# Mutational analysis of a nanobody against a Rhizorhabdus head-tail adaptor protein

The nanobody covers a surface of the Rhizorhabdus head-tail adaptor protein made up of an N-terminal helix, neighbouring strands and several loops. All structures and binding outcomes here are predicted, and none has been measured.

Target sequence: MLDAVTLERLGDPILYTPSGAGVGSPIPMKAFVDHSEGVESFGATGAIVGERTVELHKTLVPARPDAQCVVRLVDLGQDFTPIDPRSDESGNWWVCKLKLKR

Starting nanobody: QVQLVESGGGLVQAGGSLRLSCAASGSISSFFGAGWYRQAPGKQRELVATIIDGTTILYADSVKGRFTISRDNAKNTVYLQMNSLKPEDTAVYYCRHLPYRDFDLFDYWGQGTQVTVSS

Here is the predicted structure of the unmutated complex.
């Protein structure tokens, strides 16, 4: 209950497509997204490659995320693949790194 | 128990308009996510429009500028205004409400409402 109120008020809007779901059936939800910045340089322009993570509440995402799932960060308009999914210390959240889906 | 009641579908000539409604039963006063999906014969269901947290709105490219999603939280109802309809919009339209308040995430689909656009 408290997690739901906090997520509703402080979470980021995403679209989540579970593994095996139809491509046209993403689920709108809130999640916590962390944008810990990294910089990947190539040539003179450099690129920022964020070490983004997402926290997905297991009530909203009961199945363990895998590389076939898609996380769309709505504010960025970009799709990501969840990688390295782990349960958090509470056991209520999946914590995933996000890899930009090309 | 949450029930979704869809209405507003029908047969319409190309260029016409329809307004779909999807009401959720119960006293839920807010949604974190709601939206409309459609499935044409022989195709996979696709997201048409979604509204998240009341202000974040997304549309499929094929409907931008013609369709408008809105919601009335007091009535637990989501609307899809469809203007300038094309034969390609012919599909069964489904709504989805995610009433977030108690983490009772009901992945409910409505029964669907048929929209048929004749040329």
């Amino acid at each position: 209950m408290l997690d739901a109120v906090t997520l509703e008020r402080l979470g980021d809007p995403i679209l989540y497509t579970p593994s095996g779901a139809g491509v046209g059936s993403p689920i709108p939800m809130k999640a916590f997204v962390d944008h810990s910045e990294g910089v990947e340089s190539f040539g003179a322009t450099g690129a920022i490659v964020g070490e983004r993570t997402v926290e997905l509440h297991k009530t909203l995402v009961p199945a363990r995320p895998d590389a076939q799932c898609v996380v769309r960060l709505v504010d960025l308009g970009q799709d990501f693949t969840p990688i390295d999914p782990r349960s958090d210390e509470s056991g209520n959240w999946w914590v995933c790194k996000l890899k930009l889906k090309r | 128990q949450v029930q979704l009641v869809e209405s507003g579908g029908g047969l319409v000539q190309a260029g016409g308009s329809l307004r779909l409604s999807c009401a959720a039963s119960g006293s839920i006063s807010s949604f974190f996510g709601a939206g409309w999906y459609r499935q044409a014969p022989g195709k996979q269901r696709e997201l048409v429009a979604t509204i998240i947290d009341g202000t974040t709105i997304l549309y499929a490219d094929s409907v931008k500028g013609r369709f408008t999603i809105s919601r009335d939280n007091a009535k637990n109802t989501v609307y899809l205004q469809m203007n300038s309809l094309k034969p390609e919009d012919t599909a069964v339209y489904y709504c989805r409400h995610l009433p977030y308040r108690d983490f009772d995430l009901f992945d409910y689909w409505g029964q669907g409402t048929q929209v048929t656009v004749s040329s």

Numbering is sequential along each chain and follows no antibody scheme. Mutations are always in the binder, and the residues they contact belong to the target. Each trial is compared with the parent sequence, meaning the best design up to that point.

Initially, binder CDR3 lies against the target's N-terminal helix and the loop carrying Thr59 and Leu60. CDR1 and CDR2 meet target Lys30, CDR2 also covers Pro13, Leu15 and Pro28, and framework residues run along Gly24 to Pro26.

## 1. Phe32 to Trp, Phe103 to Asn

Predicted affinity following these mutations is roughly maintained, and the parent sequence stays. In CDR1, position 32 trades target Lys30 for Leu7 and Leu60. In CDR3, Asn103 keeps none of the phenylalanine's broad packing, which included those two leucines. The binder shifts and loses the salt bridge from its Asp53 to target Lys30, but new CDR2 contacts may compensate.

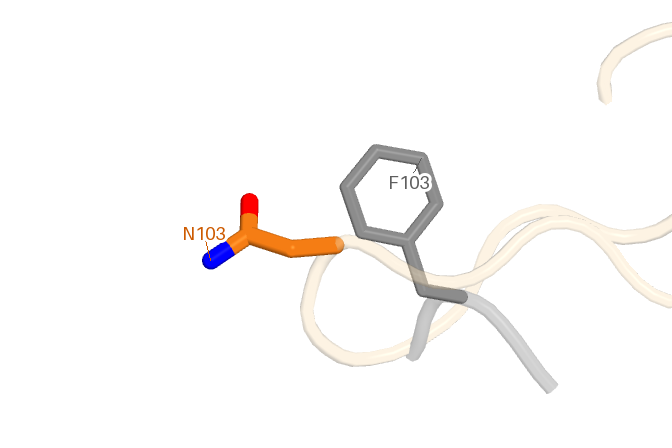
Phe103 to Asn, with the old binder laid onto the new pose, the old side chain gray, the new one orange and no target residue (blue in other close-ups) near enough to draw. Throughout, dashed lines are the polar contacts of just the one model drawn; the discussion ignores those that don't recur across predictions.

## 2. Arg96 to Tyr, Phe103 to Met

This pair seems to hurt predicted binding severely and is discarded. Arg96 in CDR3 donates a hydrogen bond to the backbone of target Pro26, which tyrosine may be unable to reproduce. The variant has no reliable pose, so its own contacts are unknown.

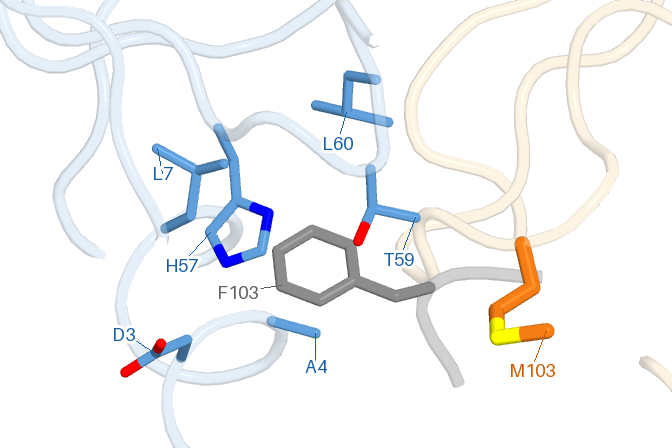
Phe103 to Met, overlaid on the parent pose near target Ala4, Leu7 and Leu60.

## 3. Asp102 to Ser, Phe103 to His, Leu105 to Met

The modelled interface after these CDR3 mutations is plausibly far less stable, and they are dropped. Asp102 has no persistent contact, whereas Phe103 and Leu105 both rest on target Leu60. Disturbing both nonpolar contacts may be costly, but no dependable pose emerges to confirm this.

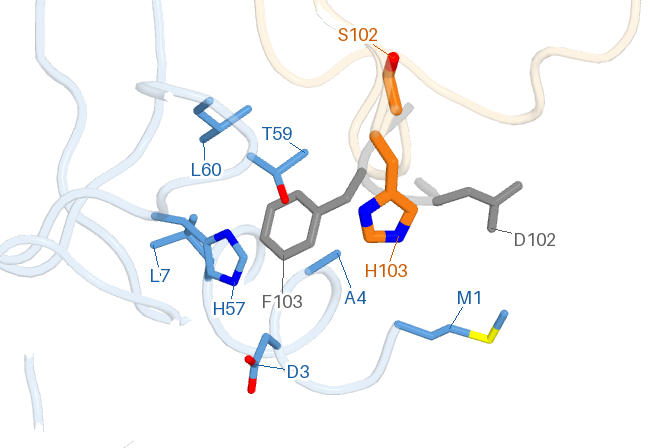
Phe103 to His and Asp102 to Ser, overlaid on the parent pose near target Asp3, Leu7 and Leu60.

## 4. Phe32 to Tyr, Asp53 to Tyr, Tyr100 to Ile

These mutations probably leave the binder holding the target much more tightly in the model, and the variant becomes the parent sequence. Tyr32 packs against target Met29 and Leu60 and hydrogen-bonds to the Lys30 backbone. Tyr53 in CDR2 exchanges the Lys30 salt bridge for packing against Ala4, Glu8 and Lys30, while position 100 moves from Leu7 and Leu60 to Thr59.

As the binder shifts, its Thr50 gains target Pro28, its Ile52 gains Met29 and its Thr56 hydrogen-bonds to Lys30. The same gains appear in trial 1 without benefit, so the new side chains probably matter, although none is tested alone.

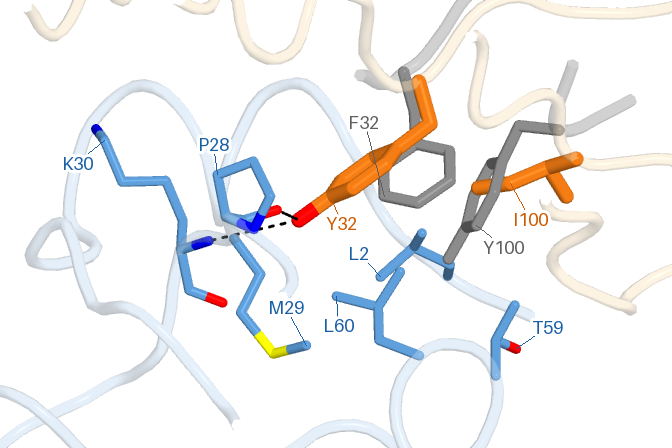
Tyr100 to Ile and Phe32 to Tyr near target Met29, Lys30, Thr59 and Leu60, with the old binder laid onto the new pose.

## 5. Thr50 to Asn, Thr56 to Asp, Leu58 to Tyr

In the prediction, this CDR2 set appears to compromise binding heavily and is rejected. The parent residues contact target Pro28, Lys30 and the Pro13/Val74 patch, respectively. Aspartate could in principle pair with lysine, but the more polar replacements may suit these largely nonpolar contacts poorly. The variant cannot be placed with confidence.

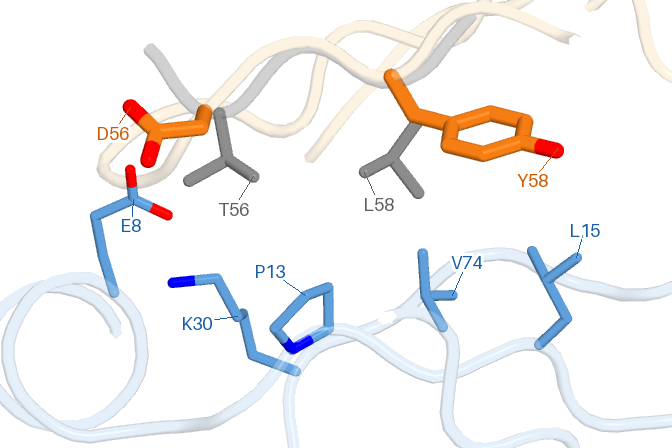
Leu58 to Tyr and Thr56 to Asp, overlaid on the parent pose near target Pro13, Lys30 and Val74.

## 6. Leu58 to Trp, Leu98 to Ile, Leu105 to Tyr

Computed affinity decreases sharply, and the parent sequence is retained. The three leucines cover target Pro13 and Val74, Pro28, and Leu60, respectively. Two large rings and a β-branched side chain may fit these sites badly, though there is no credible pose to inspect.

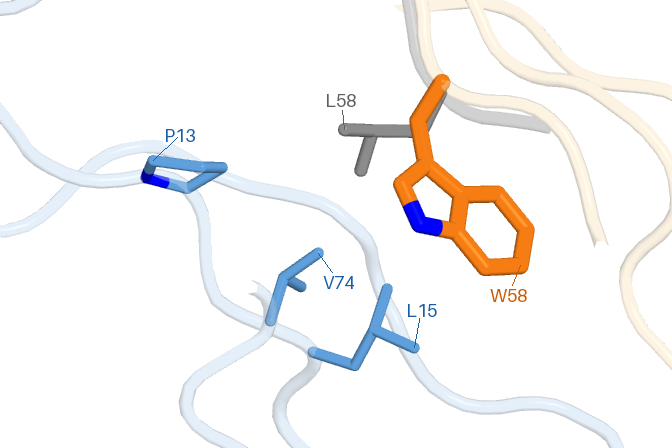
Leu58 to Trp, overlaid on the parent pose near target Pro13, Leu15 and Val74.

## 7. Tyr53 to Phe, Leu105 to Thr

This pair seems very harmful to predicted binding and is not kept. Phe53 retains target Glu8 but loses Ala4 and Lys30. The shorter, more polar Thr105 no longer holds Leu60. Either loss of packing could explain the decline.

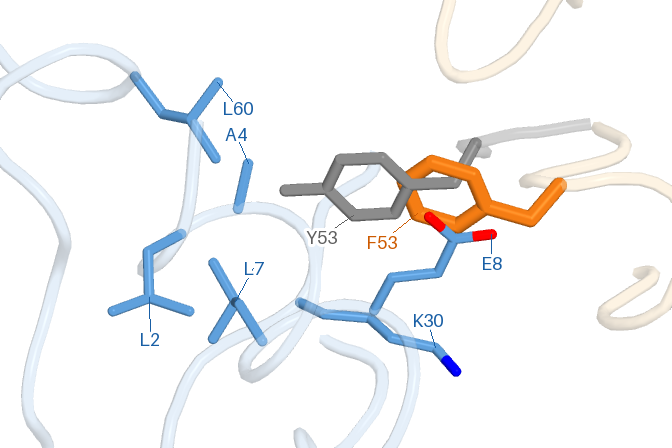
Tyr53 to Phe beside target Ala4, Glu8 and Lys30.

## 8. Thr50 to Ser, Thr56 to Asp, Arg96 to Tyr

The predicted interface is plausibly much less stable, and the parent sequence stands. Serine lacks a methyl group that may help Thr50 cover target Pro28, and Asp56 replaces a hydrogen-bond partner of Lys30. Arg96, which now bonds to the backbone at both Ser25 and Pro26, is also removed. With no trustworthy pose, the cause remains open.

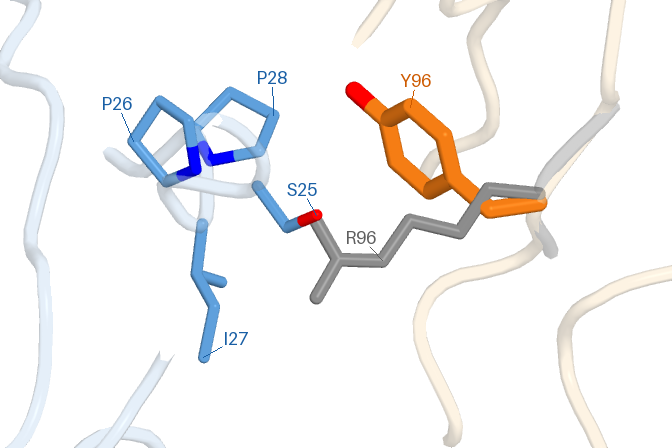
Arg96 to Tyr, overlaid on the parent pose along target Ser25 to Pro28.

## 9. Ile52 to Met, Leu98 to Lys

These mutations probably leave modelled binding far weaker and are discarded. Both parent residues touch target Pro28, and Ile52 also meets Met29. A lysine charge beside this nonpolar strand may be unfavorable, but the prediction settles on no clear pose.

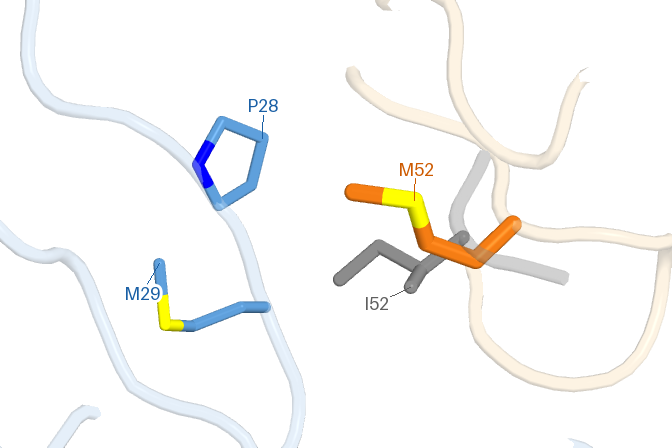
Ile52 to Met, overlaid on the parent pose near target Pro28 and Met29.

## 10. Thr55 to Trp, Phe103 to Gly

This pair appears to boost predicted binding and is carried forward. In CDR2, a hydrogen bond from Thr55 to target Glu8 gives way to a glancing tryptophan contact. Phe103 only grazes Thr59 by this stage, as does its replacement, so the ring has little packing left to lose. The contacts do not explain the gain.

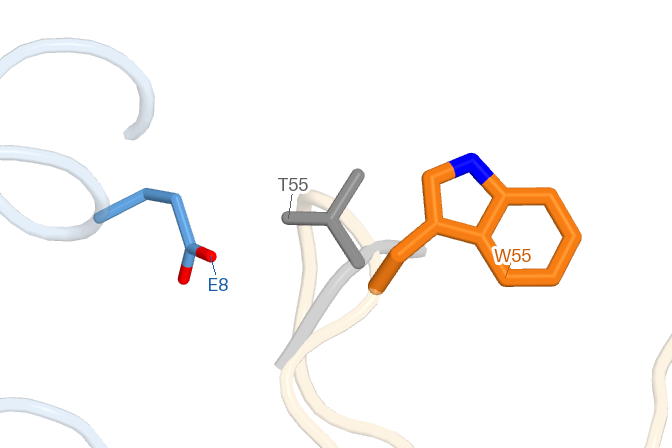
Thr55 to Trp beside target Glu8.

## 11. Ala34 to Met, Ile100 to Val

Predicted affinity decreases greatly, and neither mutation is kept. Ala34 in CDR1 has no lasting target contact, so methionine might crowd the binder itself, while valine shortens the side chain resting on target Thr59. No reliable pose distinguishes these possibilities.

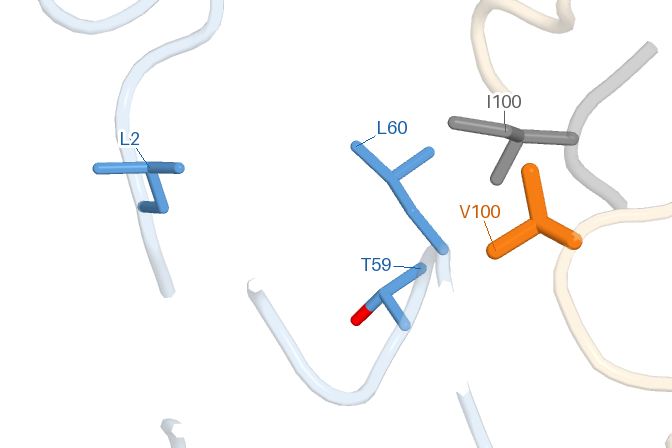
Ile100 to Val near target Leu2, Thr59 and Leu60.

## 12. Gly33 to Ala, Gly103 to Asp

These mutations seem to help computed binding, and the variant becomes the parent sequence. Ala33 in CDR1 lightly touches target Pro28, where glycine had no regular contact. Asp103 turns a marginal contact into packing against Met1 and Thr59, with a hydrogen bond to the latter. A carboxylate suits a threonine neighbour, although the alanine may also contribute.

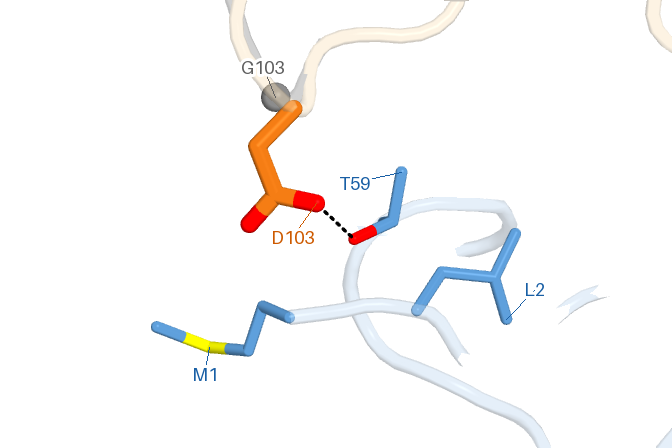
Gly103 to Asp beside target Met1, Leu2 and Thr59.

## 13. Gly54 to Ile, Leu58 to Phe

The modelled interface is plausibly far less stable, and the variant is rejected. Position 54 loses its faint contact with target Glu8, and isoleucine may strain a CDR2 conformation that glycine allows. Phe58 keeps Val74 but trades Pro13 for Leu15. Binder Arg45 also loses target Gly24.

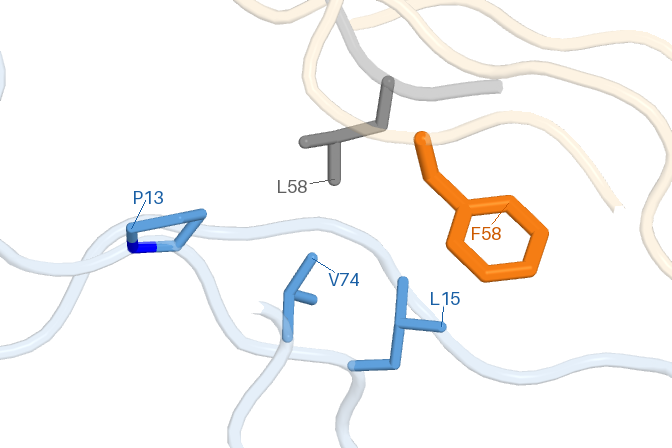
Leu58 to Phe beside target Pro13, Leu15 and Val74.

## 14. Tyr32 to Trp, Thr50 to Ile, Leu58 to Phe

This set probably leaves the binder much more weakly bound in the model and is dropped. Tryptophan lacks the hydroxyl that likely links Tyr32 to the target Lys30 backbone. The other mutations add bulk at the contacts with Pro28 and with Pro13 and Val74. The resulting pose is too uncertain to interpret.

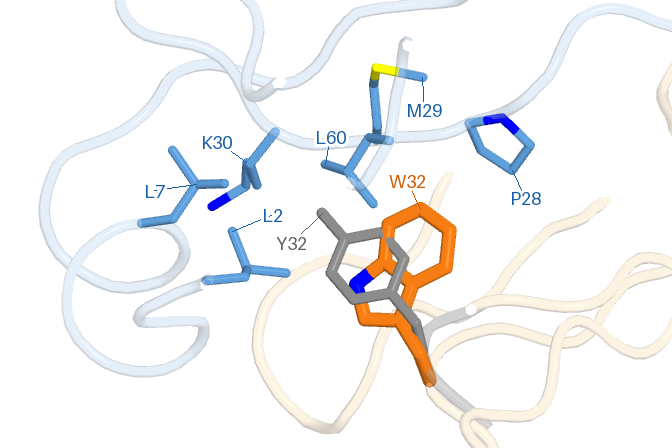
Tyr32 to Trp, overlaid on the parent pose near target Met29, Lys30 and Leu60.

## 15. Thr50 to Trp, Tyr53 to Gly, Asp103 to Asn

These mutations appear to compromise predicted binding severely and are not adopted. The binder takes a different pose, with Trp50 against target Pro28 and hydrogen-bonded to its backbone. Position 53 leaves Ala4 and Val5 and only brushes Thr59 and Leu60, while Asn103 loses Met1 and Thr59. The new bond apparently cannot offset these losses.

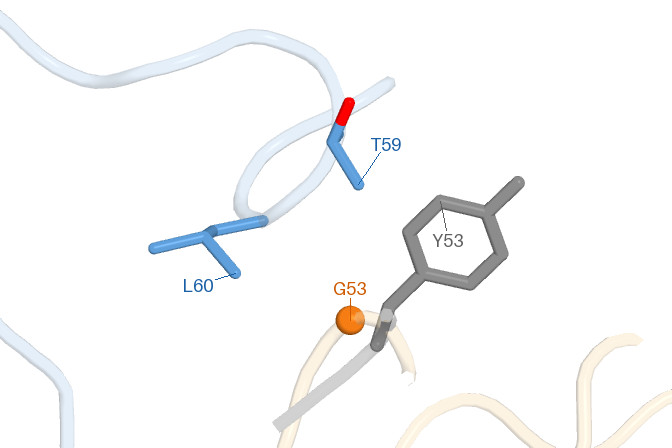
Tyr53 to Gly near target Thr59 and Leu60, with the old binder laid onto the new pose.

## 16. Tyr53 to Ser, Trp55 to Gly, Leu58 to Ile

Computed affinity is about maintained, and the parent sequence stays. Ser53 makes only light contact with the target helix. Gly55 gives up the packing and hydrogen bonds that Trp55 now makes with Glu8. Ile58 keeps Pro13 and Val74 and adds Leu15, which may compensate, or the two rings may simply contribute little.

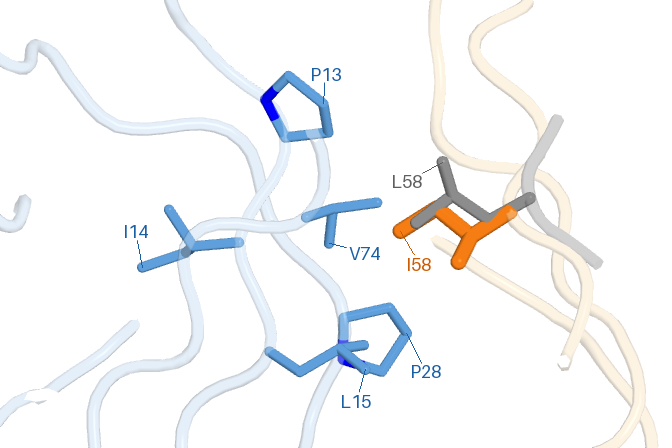
Leu58 to Ile beside target Pro13, Leu15 and Val74.

## 17. Thr56 to Arg, Leu105 to Phe

This pair seems to hurt predicted binding badly and is discarded. Arg56 reaches target Pro13 and forms a salt bridge with Asp75, but abandons the threonine's hydrogen bonds to Glu8 and Lys30. Phe105 adds Ile27 and Thr59 to its Leu60 contact, while binder Tyr53, Leu58 and Ile100 each lose a contact. The longer side chains apparently disrupt more than they add.

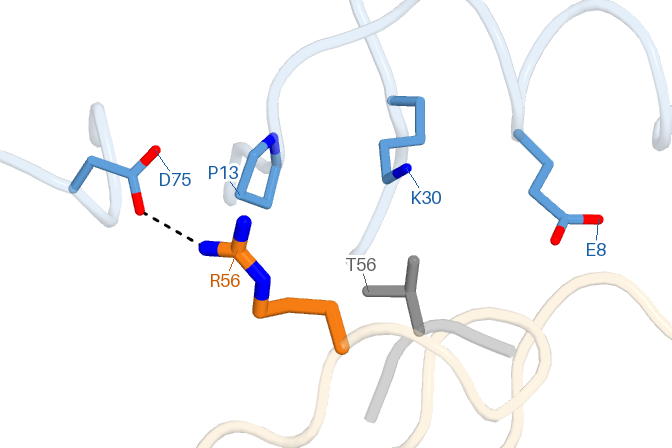
Thr56 to Arg near target Glu8, Pro13, Lys30 and Asp75.

## 18. Ile52 to Leu, Trp55 to Gly

The modelled interface is plausibly as stable as before, and the parent sequence is retained. Leu52 preserves packing against target Pro28 and Met29 and adds Lys30, while Gly55 only skims Glu8. Together with trial 16, this suggests that the tryptophan is dispensable.

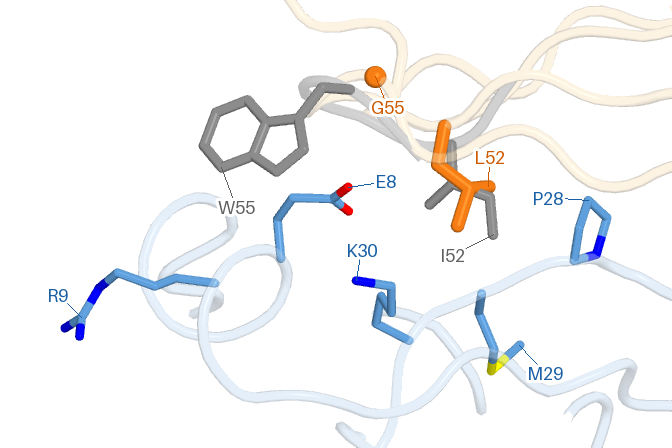
Ile52 to Leu and Trp55 to Gly near target Glu8, Pro28, Met29 and Lys30.

## 19. Tyr53 to Trp, Asp104 to Thr, Leu105 to Lys

These mutations probably leave predicted binding far weaker and are rejected. Trp53 keeps target Ala4 and exchanges Val5 for Glu8 and Lys30. Thr104 loses a slight contact with Thr59, and the charged Lys105 leaves nonpolar Leu60. Hydrogen bonds from binder Tyr32 to the target Lys30 backbone and from binder Thr56 to Glu8 also disappear, which may add to the cost.

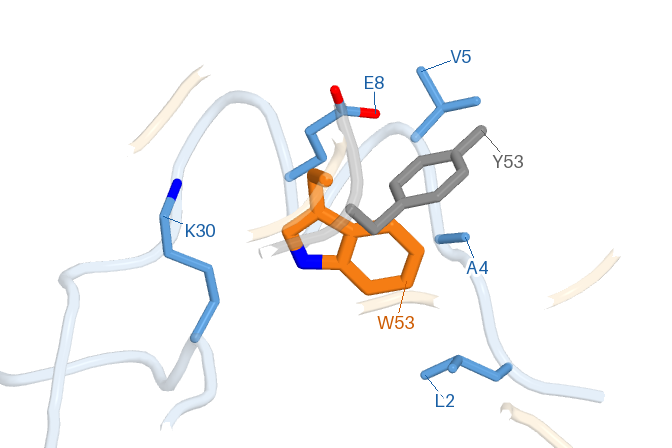
Tyr53 to Trp beside target Ala4, Val5, Glu8 and Lys30.

## Final design and target preferences

The best design comes from trial 12 and carries Tyr32, Ala33, Tyr53, Trp55, Ile100 and Asp103. It has a confidently modelled interface and is predicted to bind far better than the starting nanobody.

Final sequence: QVQLVESGGGLVQAGGSLRLSCAASGSISSFYAAGWYRQAPGKQRELVATIIYGWTILYADSVKGRFTISRDNAKNTVYLQMNSLKPEDTAVYYCRHLPIRDDDLFDYWGQGTQVTVSS

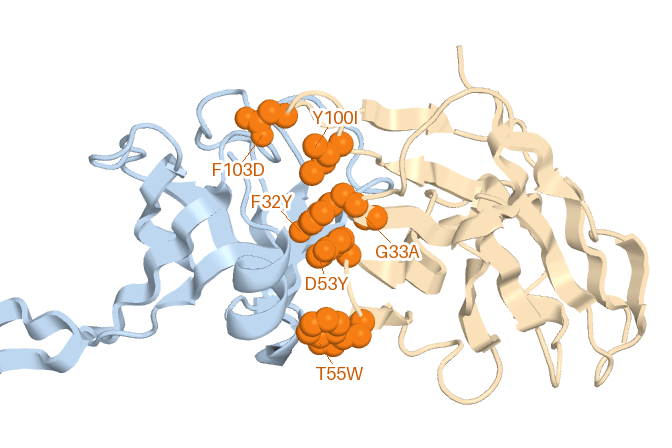
The final complex, with the target pale blue, the binder pale orange and side chains that differ from the start as orange spheres.

Because every trial combines mutations, preferences at single positions are inferences. The predictions favor compact side chains on the target's nonpolar patches: binder Thr50 on Pro28, Ile or Leu at 52 on Pro28 and Met29, Leu or Ile at 58 on Pro13 and Val74, and Leu105 on Leu60. Binder Ile100 adds packing against target Thr59.

They also favor well-placed hydrogen bonds: binder Tyr32 to the target Lys30 backbone, Thr56 to Glu8 and Lys30, Asp103 to Thr59, and Arg96 and framework Tyr37 to the backbone of the Ser25–Pro26 loop. Facing the target helix, positions 53 and 55 can be small, at least alongside Ile58.

The predictions disfavor aromatic residues at binder position 58 and replacement of Thr50, Thr56, Arg96, Leu98 or Leu105, since every variant containing such a change fares much worse. Extra bulk or a new salt bridge is not expected to help when it costs the existing packing and hydrogen bonds.